Editing a minibinder against an archaeal prefoldin beta subunit

The starting design is a 64-residue minibinder modelled along the strands and neighbouring helices of prefoldin subunit beta from a Nitrososphaeria archaeon. All structures, and all verdicts on whether an edit helps or harms binding, are computed rather than measured.

Target sequence: MSEEIPAWLRERLARFEEMQRSLQAVQIQKRQIDLENSEIERALDELKKTSPEDAIYKFSGQILIKVNKDELVKELEEKLELNKTRISILAKQEEKLKQSLTELQSKISSALSGQPGALRES

Starting binder sequence: RRITLVGFFAIAAGGDDAWLATPDPDDPTVVTLRSLDSGETLEVRSAYAFEPTPDPNRFRLRRP

Folding the sequences together gives this model.
Amino acid sequence: MSEEIPAWLRERLARFEEMQRSLQAVQIQKRQIDLENSEIERALDELKKTSPEDAIYKFSGQILIKVNKDELVKELEEKLELNKTRISILAKQEEKLKQSLTELQSKISSALSGQPGALRES
Amino acid sequence: RRITLVGFFAIAAGGDDAWLATPDPDDPTVVTLRSLDSGETLEVRSAYAFEPTPDPNRFRLRRP
Repeated sequence: MSEEIPAWLRERLARFEEMQRSLQAVQIQKRQIDLENSEIERALDELKKTSPEDAIYKFSGQILIKVNKDELVKELEEKLELNKTRISILAKQEEKLKQSLTELQSKISSALSGQPGALRES
Repeated sequence: RRITLVGFFAIAAGGDDAWLATPDPDDPTVVTLRSLDSGETLEVRSAYAFEPTPDPNRFRLRRP
């Protein structure tokens, strides 16, 4: 019976599925960094409201340790800038994966139809 | 004494140097803070849930 998928098609379908999983992972990672940045910005806003008499603490594991406000602000601002760079890199990876998925889907479709386009790529 | 938990940090009136944070096992947004200086304990509510991680000494903060 001719129900078996040819090896070349199985490989392309497996690669397509793997790339879709990679795309989903990148999108989840971007969202996680976006949420972290929202919390950093909220923390910076709350720190601006503090008075000199306030004790400021940062988590180190389970322990809140008293820290200098200006140093904490600087640390959070540096993290925010680093995260903006990470998002930019992930956005480029996301776009590349989307483009590659579209191209692979087109190649699979052309190969199945037997069109002259399939001859160009195979 | 009043301690406010704001995600990654806390703000308090007063001068203790360090506090151990222990989340309530039944409600992870309720946290017991114990001063490492005086042993004083305070129960505070956080805007975040303190989720366990594979490292028993570390928590992940999650918005409920």

Binder F8, A10 and A12 form backbone hydrogen bonds with target F59, Y57 and A55, while binder D17, W19 and A21 pair likewise with target K66, L64 and Q62. Binder F9 rests against the target's helical residues A43, L47 and L72. Each trial edits the best binder so far, called the incumbent.

In trial 1, the F8Y/G15D variant's predicted affinity improves over the starting design. Both positions keep their backbone hydrogen bonds, to target F59 and K66 respectively, and binder W19 gains packing against target L64. An aspartate may suit the nearby lysine's positive charge, but neither edit is tested alone. The variant becomes the incumbent.

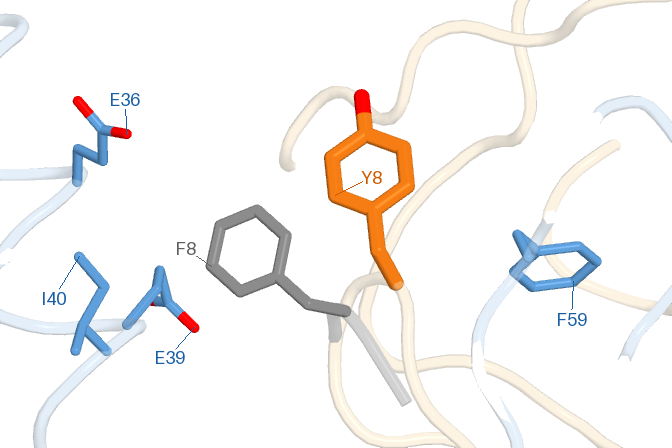
F8Y near target E36, E39, I40 and F59, with the old side chain gray, the new one orange and target residues blue. Here and below, any dashes link polar atoms that lie close in one sampled model; the text counts only contacts that most of the models share.

In trial 2, T4I/G14A is predicted to make the binder a looser partner. Position 4 has no lasting contact before or after, and position 14 only grazes the target. Binder D16 even gains a backbone hydrogen bond to target K66, so the contacts do not explain the decline. Both edits are dropped.

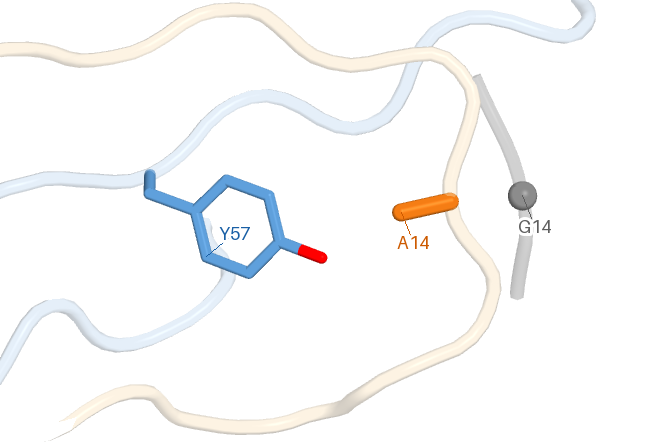
G14A beside target Y57.

In trial 3, the modelled grip of Y8W/A10G/I11S/W19Y loosens sharply. The variant cannot be placed reliably on the target. In the incumbent, A10 and W19 lie against target Y57 and L64, and I11 against target E46, T50, D54 and I56. Shrinking all three may remove too much packing, although the bulkier W8 could also contribute. The incumbent stays.

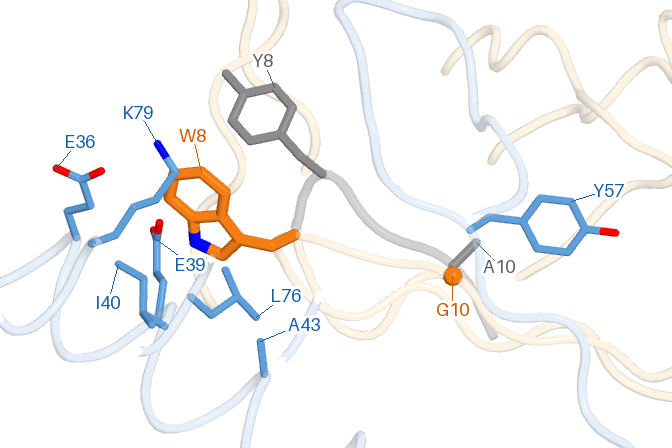
Y8W and A10G with target E36, E39, I40, A43, Y57, L76 and K79.

In trial 4, under G7P/I11T/A12L/D17P, the interface is expected to become stronger. Binder P7 now meets target E39, and binder L12 adds packing against target Y57. The smaller T11 retains packing only with target D54, while P17 keeps the backbone bond to target K66 but gives up the salt bridge.

The binder also shifts: Y8 trades its backbone bond with target F59 for a hydrogen bond to target E36 and contact with E39 and I40, and binder V6 leaves target A43 and E46. The new packing plausibly outweighs these losses. All four edits are carried forward.

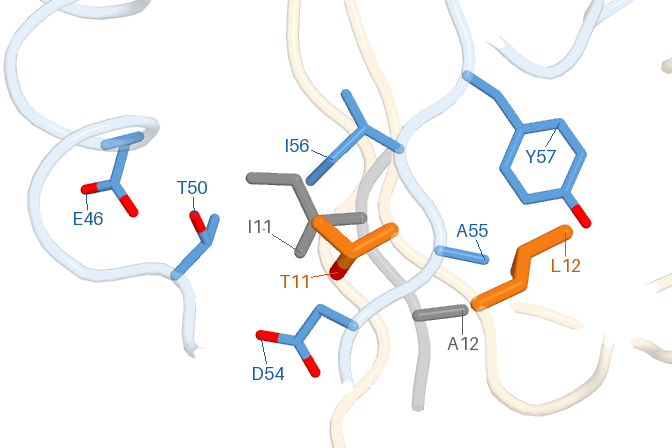
I11T and A12L with target E46, T50, D54, A55, I56 and Y57.

In trial 5, the P7G/Y8P/T11A/A18V variant's computed affinity falls far below the incumbent's. No dependable binding arrangement emerges. Binder Y8 had hydrogen-bonded to target E36 and lain against E39, I40, A43, L76 and K79. Proline has neither that reach nor a hydroxyl, one possible cause among four edits. None is kept.

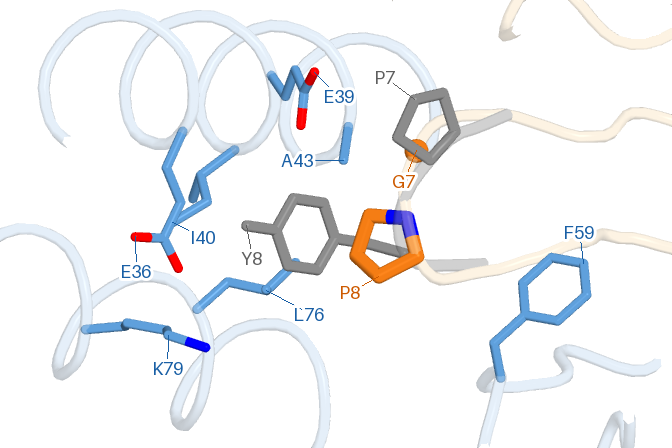
Y8P and P7G with target E36, E39, I40, A43, F59, L76 and K79.

In trial 6, A10I/N57D/L61Y/R62D gives the target a looser predicted partner. Binder I10 touches the same target residues as alanine did, Y57 and L64, while positions 61 and 62 make little or no contact. N57D loses a hydrogen bond to the backbone of target F59 and puts a negative charge near target E75, which may repel it. The incumbent stands.

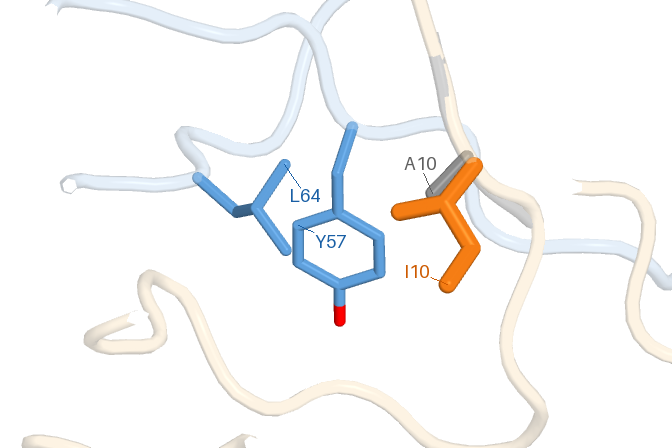
A10I with target Y57 and L64.

In trial 7, the computed grip of L12P/D15G loosens greatly. The variant has no convincing placement. Proline lacks the amide hydrogen used in strand pairing, so it may disrupt the backbone bond to target A55, and glycine cannot make the salt bridge that binder D15 now forms with target K66. The edits are discarded.

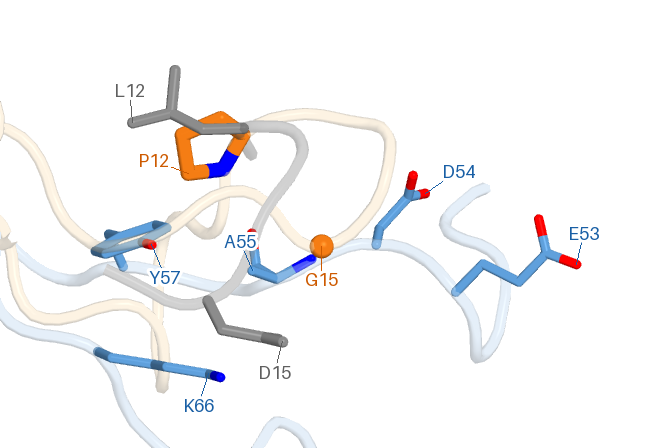
L12P and D15G, laid onto the incumbent's pose, with target E53, D54, A55, Y57 and K66.

In trial 8, under L12D/P17M, the modelled interface becomes much weaker. Both positions keep their contacts, and M17 adds packing against target K66, but binder Y8, A21 and N57 lose interactions with target K79, Q62 and F59 respectively. A charged aspartate probably suits the ring of target Y57 less well than leucine does. The incumbent is retained.

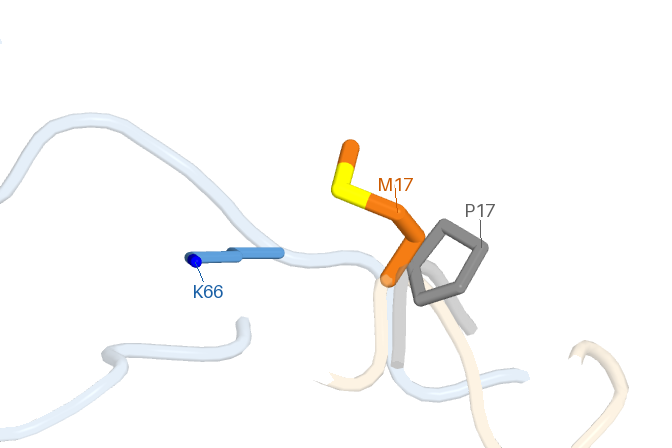
P17M beside target K66.

In trial 9, the L12A/D15L variant's predicted affinity declines steeply. Alanine keeps the backbone bond to target A55 but no longer covers Y57, and leucine forfeits the salt bridge to target K66. Binder Y8 also loses its hold on target E36 and K79. Either edit could be responsible, and neither is kept.

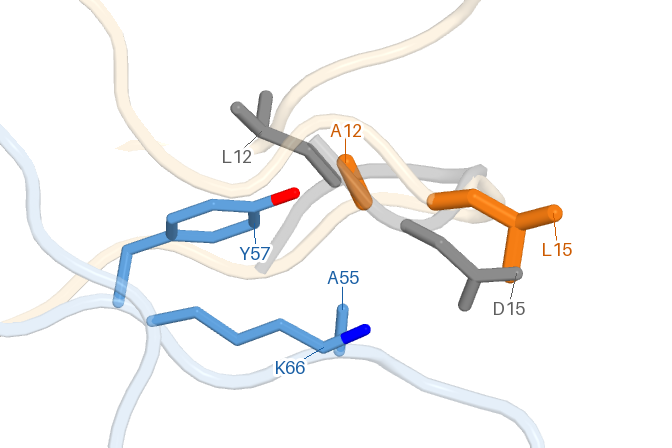
L12A and D15L with target A55, Y57 and K66.

In trial 10, F9I/A13P is expected to make the binder a tighter partner. Binder I9 keeps the nonpolar contacts with target A43, L47 and L72, while target E46 passes from position 9 to binder T4. Binder Y8 regains its backbone bond to target F59, though T11 leaves target D54. Isoleucine may fit the strand better, or P13, which makes no lasting contact, may stiffen its loop. This variant becomes the incumbent.

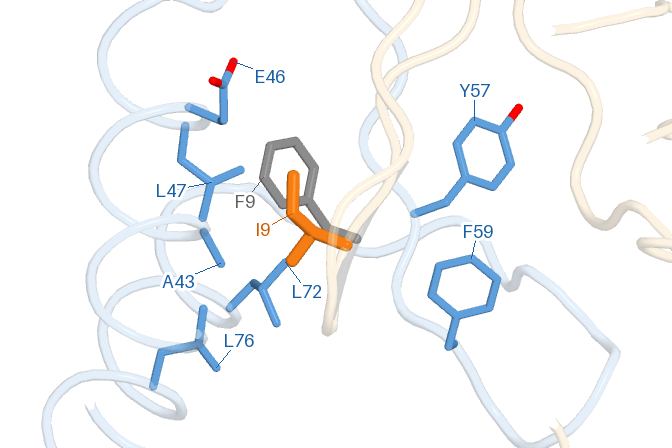
F9I with target A43, E46, L47, Y57, F59, L72 and L76.

In trial 11, the predicted grip of P7R/I9E/L36S/R62A slackens severely. No trustworthy bound structure results. Glutamate brings a charge to the position facing nonpolar target A43, L47 and L72, and serine replaces the leucine that lay against target I63. Lost hydrophobic contact is a likely cause, and the edits are set aside.

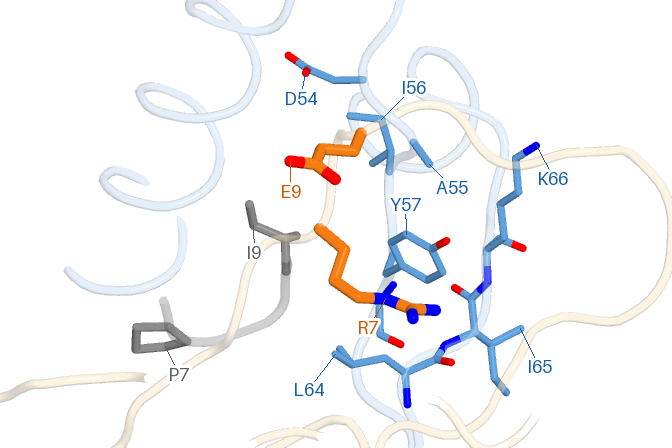
I9E and P7R, laid onto the incumbent's pose, with target D54, A55, I56, Y57, K58, L64, I65 and K66.

In trial 12, under A10S/T22R, the computed interface becomes far weaker. Serine preserves the contacts with target Y57 and L64, and position 22 loses only a glancing touch on target Q62. However, binder L12 and A21 lose hydrogen bonds to target A55 and Q62, suggesting that one or both edits unsettle the strand pairing. The incumbent remains.

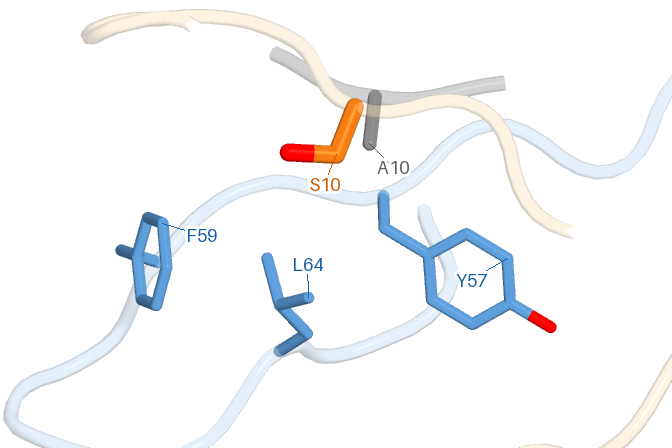
A10S with target Y57, F59 and L64.

In trial 13, the I9F/T11I/L12A/D15L variant's modelled affinity drops far below the incumbent's. The larger F9 and I11 touch more of the target, and A12 still reaches target Y57, but the salt bridge to target K66 disappears. The variant shares L12A/D15L with trial 9, which casts suspicion on that pair without separating its members. Nothing is carried forward.

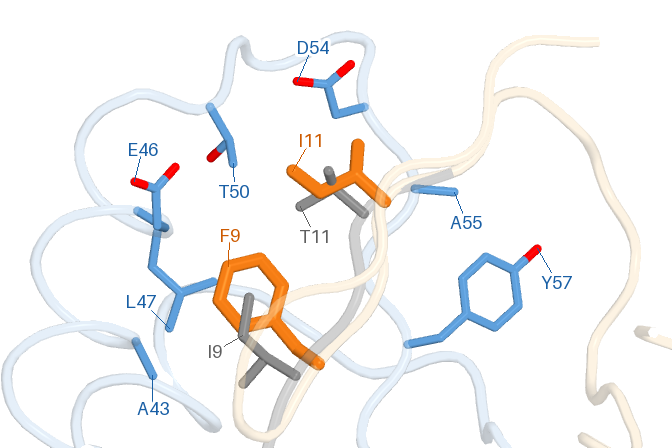
I9F and T11I with target A43, E46, L47, T50, D54, A55 and Y57.

In trial 14, Y8G/L12A is predicted to give the target a much looser partner. Both positions keep their backbone bonds, but position 8 loses its packing against target E39, I40, L76 and K79, and position 12 its packing against target Y57. Backbone pairing apparently cannot make up for the missing side chains. The incumbent holds.

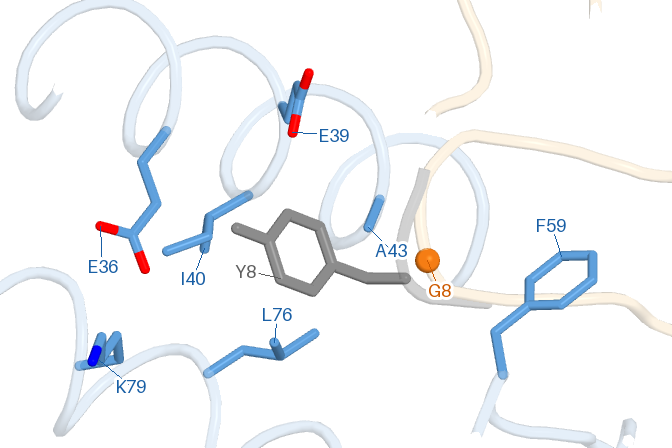
Y8G with target E36, E39, I40, A43, F59, L76 and K79.

In trial 15, the modelled grip of Y8P/L20S loosens greatly. Proline keeps the backbone bond to target F59 but packs only against A43, and serine merely brushes target Q62 and I63, where leucine had rested. Binder P7 also leaves target E39. Reduced side-chain coverage again seems the likely cost, and both edits are dropped.

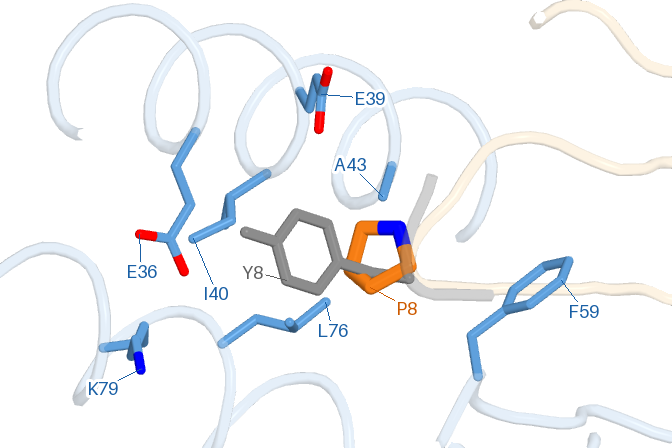
Y8P with target E36, E39, I40, A43, F59, L76 and K79.

In trial 16, under Y48L/F50R/N57S/R58L, the interface is expected to weaken. Binder L48 gains contact with target R42, and L58 grazes target E39. F50R removes an aromatic partner from target F59, which binder S57 and A21 now touch instead. These small side chains may be poor substitutes for a ring. The incumbent is unchanged.

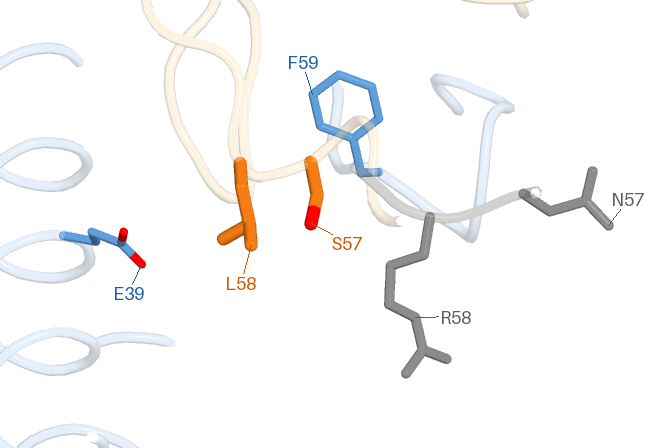
N57S and R58L with target E39 and F59, the old binder laid onto the new pose.

In trial 17, the D15E/R63E variant's computed affinity is on par with the incumbent's. Binder E15 only skims target Y57 and K66, losing the salt bridge, and position 63 has no lasting contact either way. That bridge therefore seems dispensable, which hints that position 12 matters more in trials 7, 9 and 13. The incumbent stays.

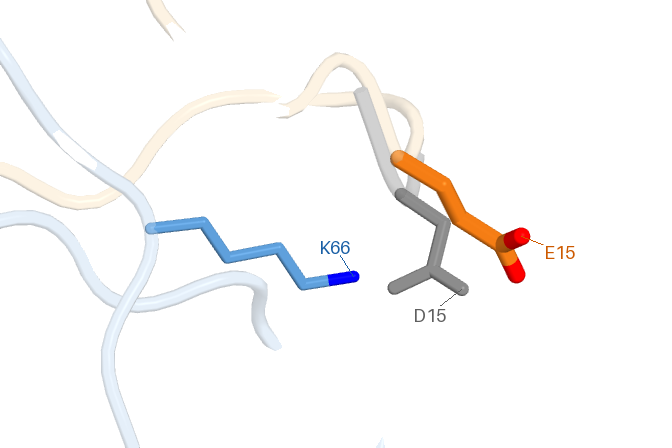
D15E beside target K66.

In trial 18, L12E/R63L makes the binder a far looser predicted partner. The variant cannot be positioned with confidence. Since binder R63 had no stable contact, the likelier cause is a carboxylate replacing leucine beside target Y57, as in trial 8. The edits are rejected.

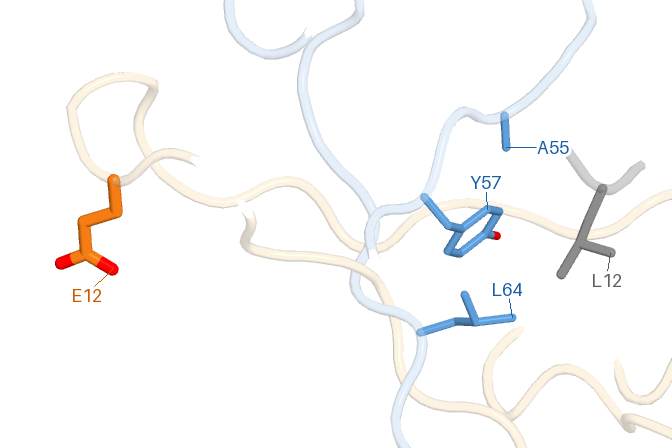
L12E, laid onto the incumbent's pose, with target A55, Y57 and L64.

The best design overall is the incumbent from trial 10. It carries G7P/F8Y/F9I/I11T/A12L/A13P/G15D/D17P, has a confidently modelled interface, and is predicted to bind far better than the starting design.

Final binder sequence: RRITLVPYIATLPGDDPAWLATPDPDDPTVVTLRSLDSGETLEVRSAYAFEPTPDPNRFRLRRP

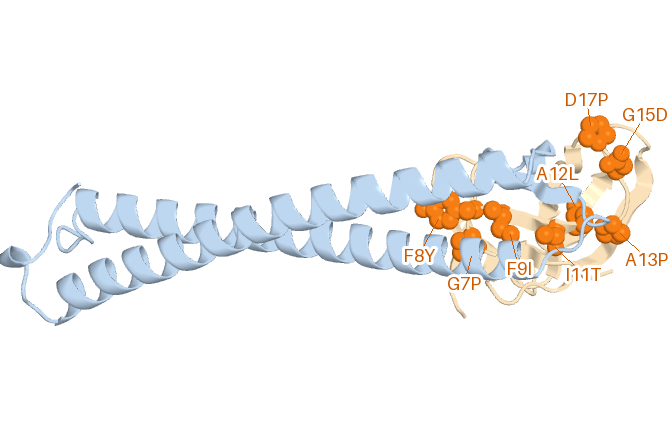
The whole final complex, with the target pale blue, the binder pale orange and side chains that differ from the start as orange spheres.

Against this target, the predictions favor a binder that pairs its backbone with the target's strands and surrounds that pairing with nonpolar side chains. Binder positions 8, 10 and 12 bond to target F59, Y57 and A55, and positions 17, 19 and 21 to target K66, L64 and Q62.

Side-chain preferences are inferences, because every trial combines edits. They point to tyrosine at binder position 8, spanning target E39, I40, L76 and K79; a hydrophobic residue such as isoleucine at 9, facing target A43, L47 and L72; and leucine at 12, against target Y57. Small A10, aromatic W19 and F50, and aliphatic L20 and L36 complete the binder's cover of target Y57, F59, Q62, I63 and L64. Either acidic residue appears acceptable at 15.

The predictions disfavor charge at binder positions 9 and 12, shrinking Y8 or L12, and small polar replacements for nonpolar contact residues. Proline is accommodated at loop positions 7, 13 and 17, but is best avoided at 8 and 12.